# Side-chain fit between a nanobody and an ANTAR domain-containing protein

A site built from helices poses a particular chemical problem. The backbone is largely occupied with its own hydrogen bonds, so a binder must work mainly with side chains, covering the nonpolar ones without cutting off nearby charges from water. Here the target is an ANTAR domain-containing protein from Aneurinibacillus danicus, whose site mixes leucines and isoleucines with lysines and acids, and the binder is a 124-residue nanobody.

Target sequence: MDMTKEIHQLKIRLKERKVIDKAKEILAELKNISLAEAYQMLRLKAMSDRQSIETVSRSIVTAYDLIQIEKGKSKNHS

Starting nanobody: QVQLVESGGGLVQAGGSLTLSCVASGRTESIAAFGWFRQAPGKEREFVAAIITPISLPNYADSVKGRFTISRDDAKNTVYLQMNSLKPEETAVYYCAAYPLRPDSTRFRVLSYWGQGTQVTVSS

Structure prediction before any mutation:
Amino acid sequence: MDMTKEIHQLKIRLKERKVIDKAKEILAELKNISLAEAYQMLRLKAMSDRQSIETVSRSIVTAYDLIQIEKGKSKNHS
Amino acid sequence: QVQLVESGGGLVQAGGSLTLSCVASGRTESIAAFGWFRQAPGKEREFVAAIITPISLPNYADSVKGRFTISRDDAKNTVYLQMNSLKPEETAVYYCAAYPLRPDSTRFRVLSYWGQGTQVTVSS
């Protein structure tokens, strides 16, 4: 019995769920809405863009993390 | 793949206002954020503001909070930076940047595209 493919698929789905969960949390916090409303926003955006929920979620998480890094940098050039 | 054209720069007196525009063209459907940056002569480029496009969430550098507003018009693929109460030290070339997501689940590196910049000069 080769379980390597099944374990690989489970790892992929876990990673997908983690990024979707993070995007929901970002949306819920920043928009002051429930997690259920945040998930619905991700679904609607994914449908509109003809993309997976994971792809939309990764876009939001990546942009949020980049912006936090940029905001956190101290630039004393006044 | 993505072209950015800034406009709206010019000369303004201290305390004045100016609105910058950035028109995006090309393959814009994958852009996760737009940013505004500025670079004064002899200084490093610094962050001014950004907007997360899927949720239209603005983010600002502390030095501009309350005076600058970033916004987006999805229909025009245009990002705006409204600058109020301008100070002479904000004289700089202002650049628009776009951050598309790479569609590659094994890679998470974000590419950046930049406009040519627009000069803002604030006289005292």

Every verdict on binding comes from a computed assessment of the interface, and the structures are likewise predicted, not measured. Numbering is sequential along each chain and follows no antibody scheme. Each mutant is built on, and compared with, the best design so far, called the working design. All swaps are in the binder, and target residues are marked as such.

## The CDR2 and CDR3 contact surfaces

The mutant I52T+L57Y+S105D is predicted to bind worse than the starting design, which remains the working design. Originally, CDR2 lays I52 against target A63, Y64 and I67 and L57 against target L30, while S105 in CDR3 makes no lasting contact. The mutant cannot be placed on the target with confidence. A small polar threonine and a bulky tyrosine may suit this nonpolar surface poorly, but the three effects cannot be separated.

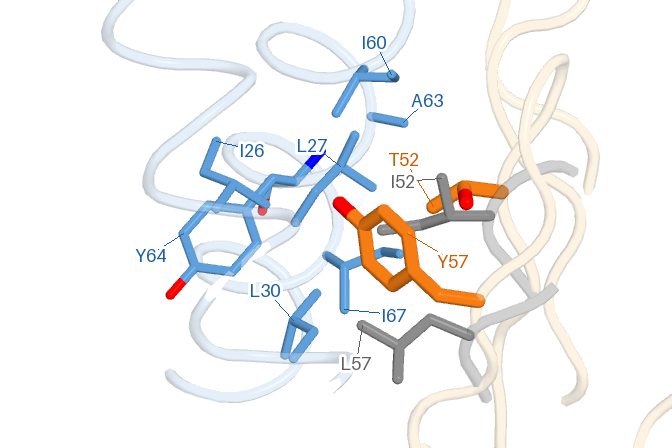
L57Y and I52T near target L30, A63, Y64 and I67, with old side chains in gray, new ones in orange and target residues in blue. In every panel, a dashed line is a polar contact in that particular model; the description keeps to bonds found in a majority of the models.

P100E is predicted to be advantageous and enters the working design. Neither proline nor glutamate at this CDR3 position holds a steady contact. The gains lie elsewhere: binder I55 reaches target M41, binder F108 meets target R58, and binder D62 forms a salt bridge with target K75. Removing the proline's backbone constraint may let the nanobody settle differently.

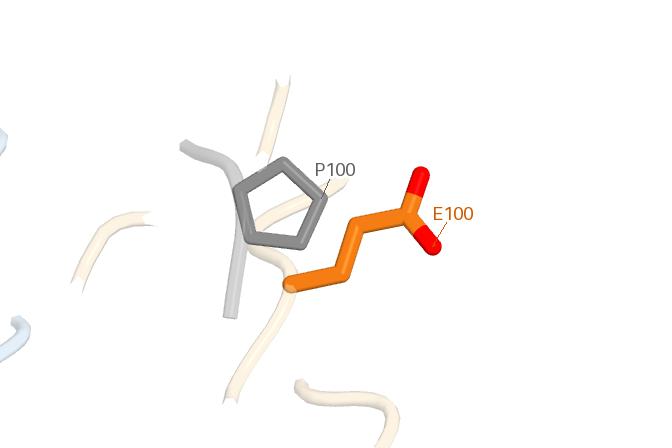
P100E, with no target residue close enough to be drawn.

P58T+L101E+F108I is predicted to be damaging and is set aside. Position 58 only grazes target L30 with either side chain. E101 keeps the leucine's contacts with target S59 and T62 and adds a hydrogen bond to that serine, whereas I108 retains target R58 but loses T62. Binder F47 also leaves target E70, and binder I55 leaves target M41. The new hydrogen bond apparently does not repay the lost packing.

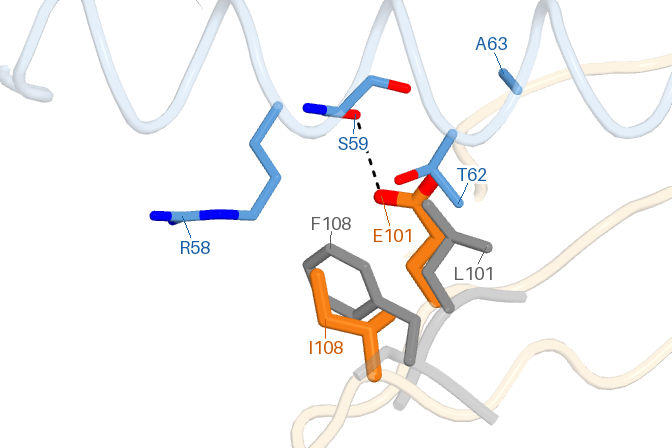
L101E and F108I beside target R58, S59, T62 and A63.

I55T+S56N+Y99F is predicted to bind far worse, and no reliable complex emerges. In the working design, I55 lies against target L27, M41, K45 and I60, S56 brushes target K31, and Y99 rests on target L66. Threonine offers less hydrocarbon to the largely nonpolar group around position 55, which makes it a plausible cause, though not an isolated one.

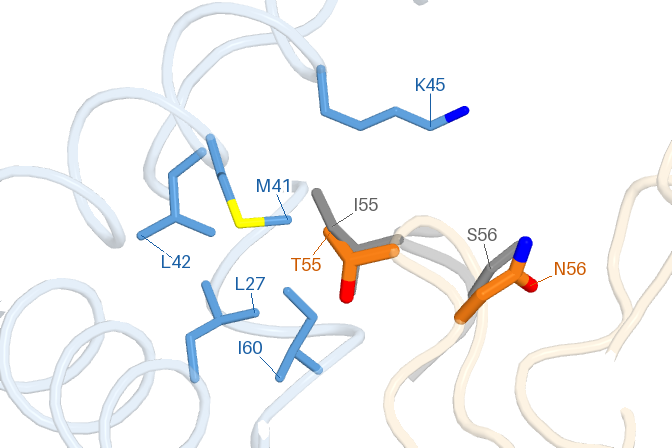
I55T and S56N with target L27, M41, L42, K45 and I60.

For P58T+Y99D+L101E, the prediction is again severely damaging, with no dependable binding geometry. Two of these swaps appeared with F108I in a mutant that still docked, so suspicion falls on Y99D. It replaces the ring covering target L66 with a short acid, in the neighbourhood of the target's own acidic E70.

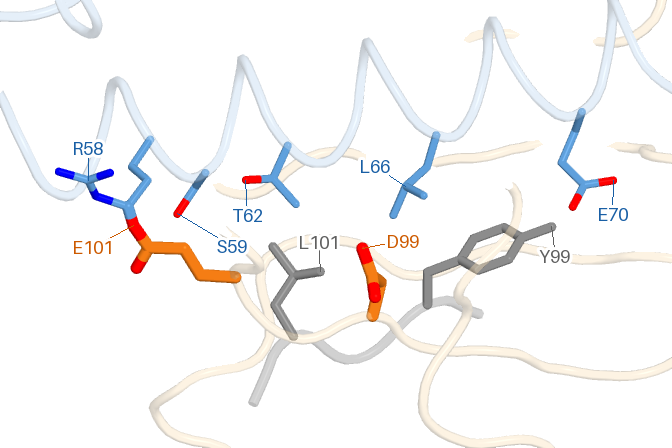
L101E and Y99D with target S59, T62, L66 and E70.

S112D is predicted to be tolerated, with binding about unchanged, and is not adopted. Neither serine nor aspartate at this CDR3 position contacts the target steadily, so the added charge seems to have little to act on in this design.

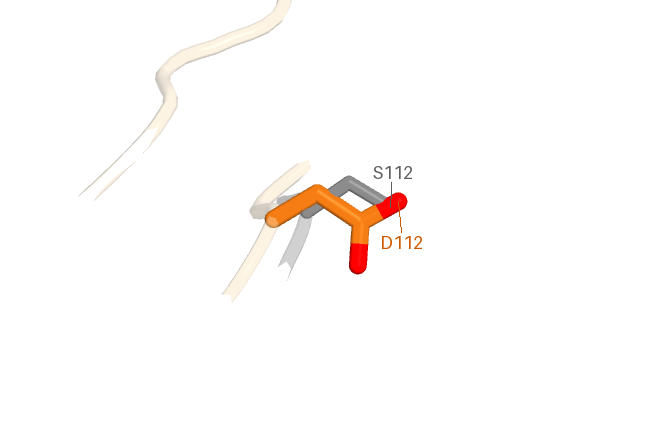
S112D, with no target residue within drawing range.

## Around target L27, I60 and I67

I52F alone is predicted to bind far worse. The isoleucine sits among target I60, A63, Y64 and I67, and with phenylalanine the model finds no convincing placement. Both residues are hydrophobic, so the likely difficulty is shape: a broad, rigid ring may not fit where a compact branched chain does.

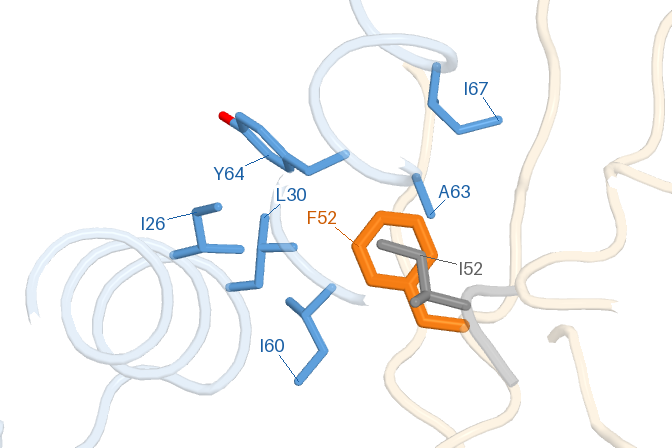
I52F among target I60, A63, Y64 and I67.

A32P+Y99E is predicted to be strongly damaging. Position 32 in CDR1 still skims target S59 and A63, and E99 still touches target L66, but the nanobody shifts on the helix. Binder I55 loses target M41, and binder F108 loses target R58. Repulsion between binder E99 and target E70 would echo the aspartate result, although the proline may also disturb CDR1.

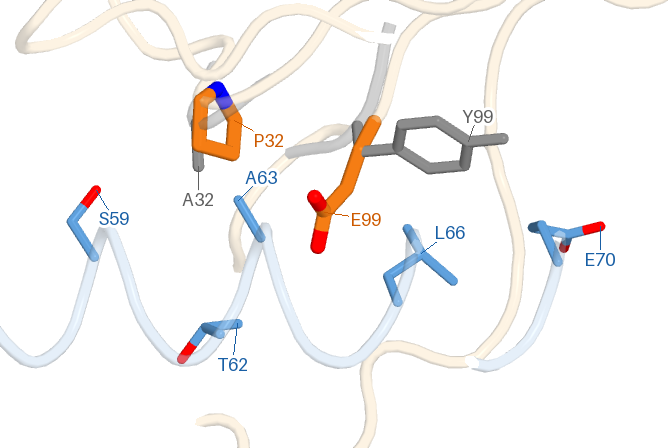
Y99E and A32P beside target S59, A63, L66 and E70.

The mutant I52M is predicted to bind worse, so isoleucine stays. Methionine preserves contact with target A63, Y64 and I67 but gives up I60. An unbranched, flexible chain probably fills this space less snugly, though it is accommodated more readily than phenylalanine.

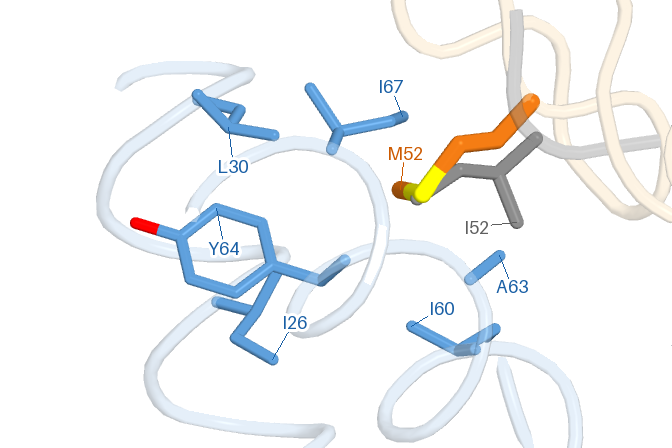
I52M with target I60, A63, Y64 and I67.

L57W is also predicted to be damaging. Leucine touches target L27, L30 and K31, while tryptophan keeps only the last two, and nearby binder I55 loses target M41. The larger side chain thus reaches less of the target, perhaps because it displaces the CDR2 loop.

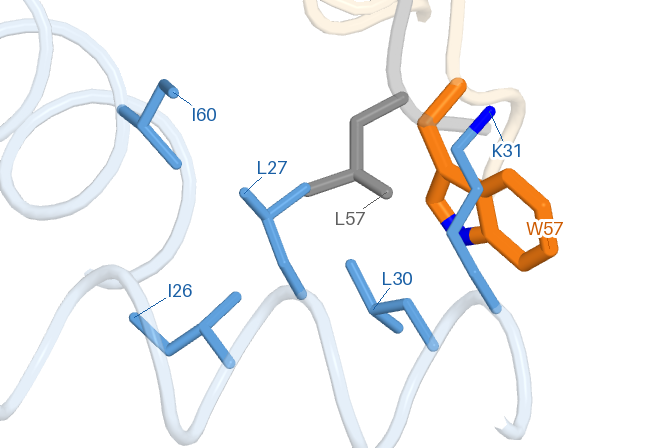
L57W next to target L27, L30 and K31.

With A50M+P54Y+N59W, predicted binding is far worse and the complex cannot be modelled confidently. Beforehand, binder A50 and N59 both lean on target I67, N59 hydrogen-bonds to target K71, and the backbone of P54 hydrogen-bonds to target K45. All three swaps add bulk to CDR2, so crowding is a reasonable explanation, without any one being singled out.

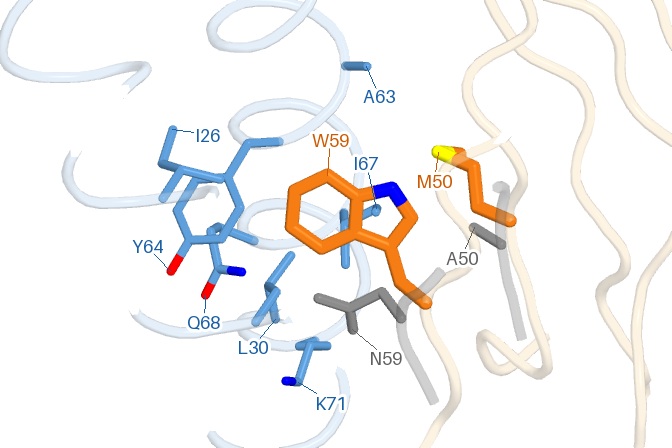
N59W and A50M near target Y64, I67, Q68 and K71.

I55M is predicted to bind better and is carried forward. Methionine keeps target L27, M41 and K45, trades target I60 for L42, and comes with a backbone hydrogen bond to target K31. Its longer, flexible chain appears to reach further into this group while remaining nonpolar. The swap that was unfavorable at position 52 is therefore favorable only three residues away.

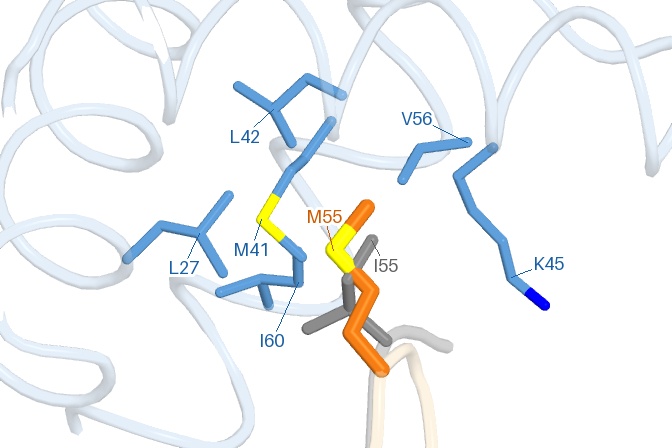
I55M among target L27, M41, L42, K45 and I60.

## The helix face from target I60 to E70 and its flanks

P54V+Y99L+L101Y is predicted to be advantageous, and all three swaps join the working design. Position 54 stays on target I60, and position 101 on target T62. The clearest change is at 99, where tyrosine touched target L66 and hydrogen-bonded to E70, and leucine now lies against target L66, I67 and E70. Binder A32 and A33 gain target A63 and I67 respectively, and binder R45 gains a backbone hydrogen bond to target S74. In exchange, binder F47 loses target E70 and S74, and M55 loses target L42. Leucine may let the nanobody sit closer to the helix, but the credit belongs to the set.

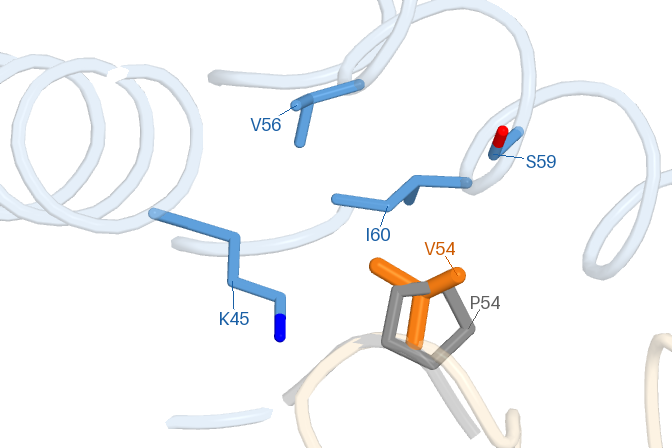
P54V with target K45, V56, S59 and I60.

I52Y+P58F is predicted to bind far worse. Tyrosine keeps target A63, Y64 and I67, and position 58 remains at the fringe of target L30. The binder even gains backbone hydrogen bonds from V54 to target K45 and from S56 to target K31, plus contact between M55 and target I60. These contacts do not explain the outcome, although it agrees with the earlier result for a ring at 52.

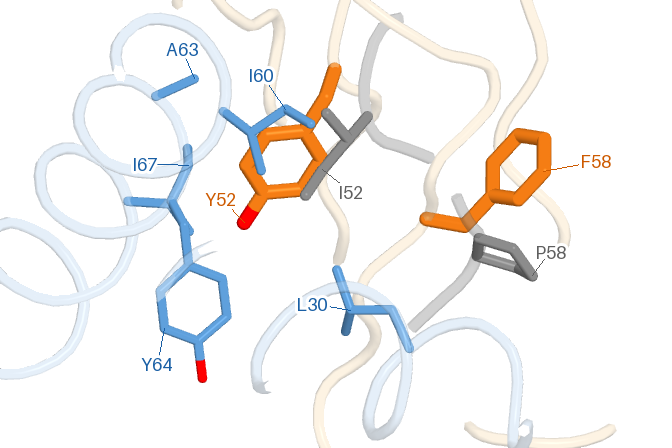
I52Y and P58F with target L30, A63, Y64 and I67.

A50G is predicted to be damaging. The alanine's methyl group rests on target I67, which glycine hardly reaches, and a new contact between binder V110 and target I69 does not compensate. Even one carbon seems to matter here, although glycine may also loosen the backbone.

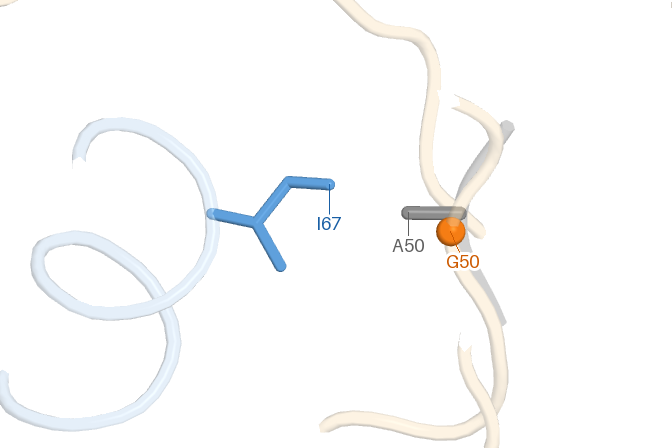
A50G beside target I67.

The combination A50L+I52L+L57M is predicted to bind far worse and yields no trustworthy complex. The original residues cover a broad patch: A50 on target I67, I52 on target A63, Y64 and I67, and L57 on target L27, K31 and I60. Every replacement is hydrophobic, which suggests that size and branching matter as well as nonpolar character.

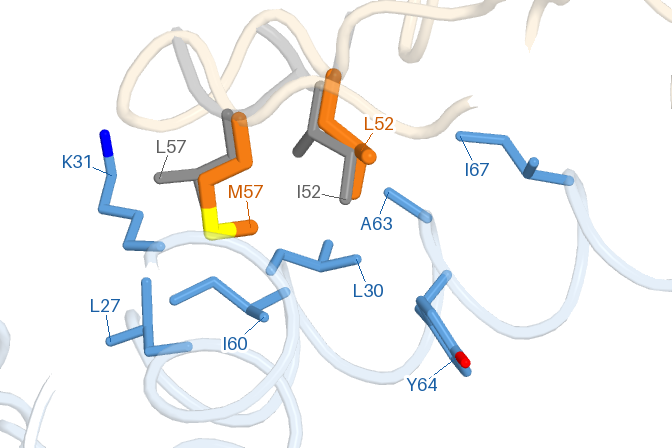
I52L and L57M with target L27, K31, I60, Y64 and I67.

A50G+V54I+L99K is predicted to be heavily damaging. I54 extends from target I60 to K45, V56 and S59, K99 forms a salt bridge with target E70, and binder N59 picks up target I67. However, G50 and K99 both withdraw from that isoleucine. Binder A32 also loses target A63, and the hydrogen bonds from binder R45 to target S74 and binder S112 to target E70 disappear. The drop exceeds that of A50G alone, implicating at least one other swap, and the salt bridge does not rescue the mutant.

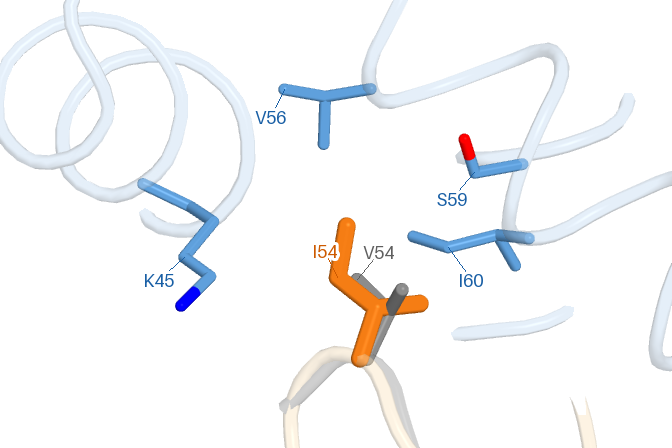
V54I with target K45, V56, S59 and I60.

S112D, tested on the current working design, is now predicted to bind worse. The serine has since acquired a hydrogen bond to target E70, which aspartate does not keep and whose partner it would be expected to repel. Binder A32, A33 and R45 lose their contacts with target A63, I67 and S74, despite gains for binder F47, V54 and M55. A once-neutral swap can evidently become costly when its surroundings change.

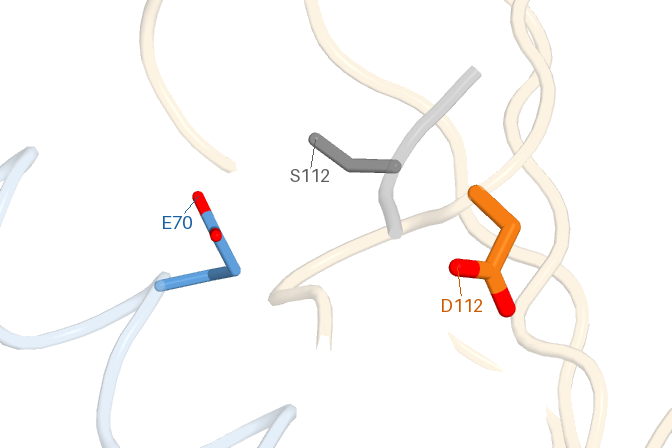
S112D near target E70.

P58G+N59P is predicted to bind better and becomes the working design. Position 58 remains marginal, while P59 adds target I67 to the asparagine's contact with target L30. Binder I52 and M55 gain target I60, and the V54 backbone hydrogen-bonds to target K45. Against this, I52 loses target I67, L57 loses target I60, and S112 loses its bond to target E70. Glycine may give the loop the freedom to seat proline's nonpolar ring, but neither swap is tested alone.

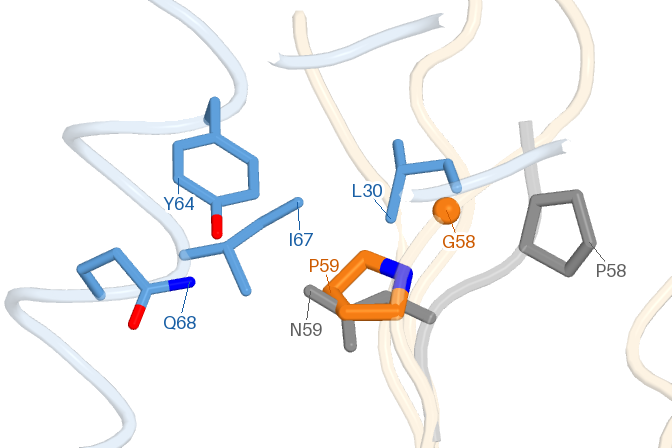
N59P and P58G with target L30, Y64, I67 and Q68.

## The assembled interface

The best design overall carries P54V+I55M+P58G+N59P+Y99L+P100E+L101Y. It is predicted to bind far better than the starting nanobody, and its interface is modelled with confidence.

Final nanobody: QVQLVESGGGLVQAGGSLTLSCVASGRTESIAAFGWFRQAPGKEREFVAAIITVMSLGPYADSVKGRFTISRDDAKNTVYLQMNSLKPEETAVYYCAALEYRPDSTRFRVLSYWGQGTQVTVSS

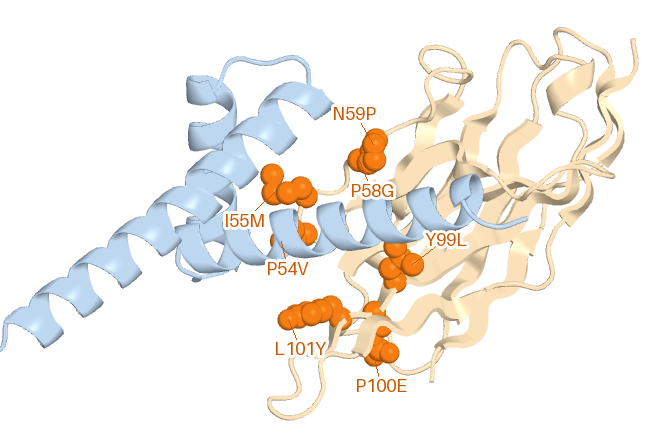
The whole final complex, with the target in pale blue, the binder in pale orange and side chains that differ from the start as orange spheres.

The predictions favor closely fitted nonpolar side chains, especially in CDR2. Binder position 52 prefers isoleucine against target I60, A63 and Y64, and position 50 prefers alanine against target I67. Flexible methionine suits position 55, among target L27, M41, K45 and I60, while leucine suits 57, on target L27, L30 and K31. Valine at 54 and the glycine-proline pair at 58 and 59 complete the loop, though they are supported only in combination.

In CDR3, the favored set places leucine at 99 across target L66, I67 and E70 and tyrosine at 101 on target T62, with glutamate replacing proline at 100 apparently helping indirectly. Binder A32, A33 and V110 add nonpolar contacts, and the unchanged framework residues F37, E44, F47 and W114 cover the target from I67 to H77.

The models argue against aromatic bulk at binder positions 52 and 57, against removing the methyl group at 50, and against an acid at 112 once that position faces target E70. Every mutant with a charge at 99, or a larger residue at 50, also fares badly, although always alongside other swaps. On this target, predicted binding appears to depend more on well-shaped hydrophobic packing than on an added hydrogen bond or salt bridge.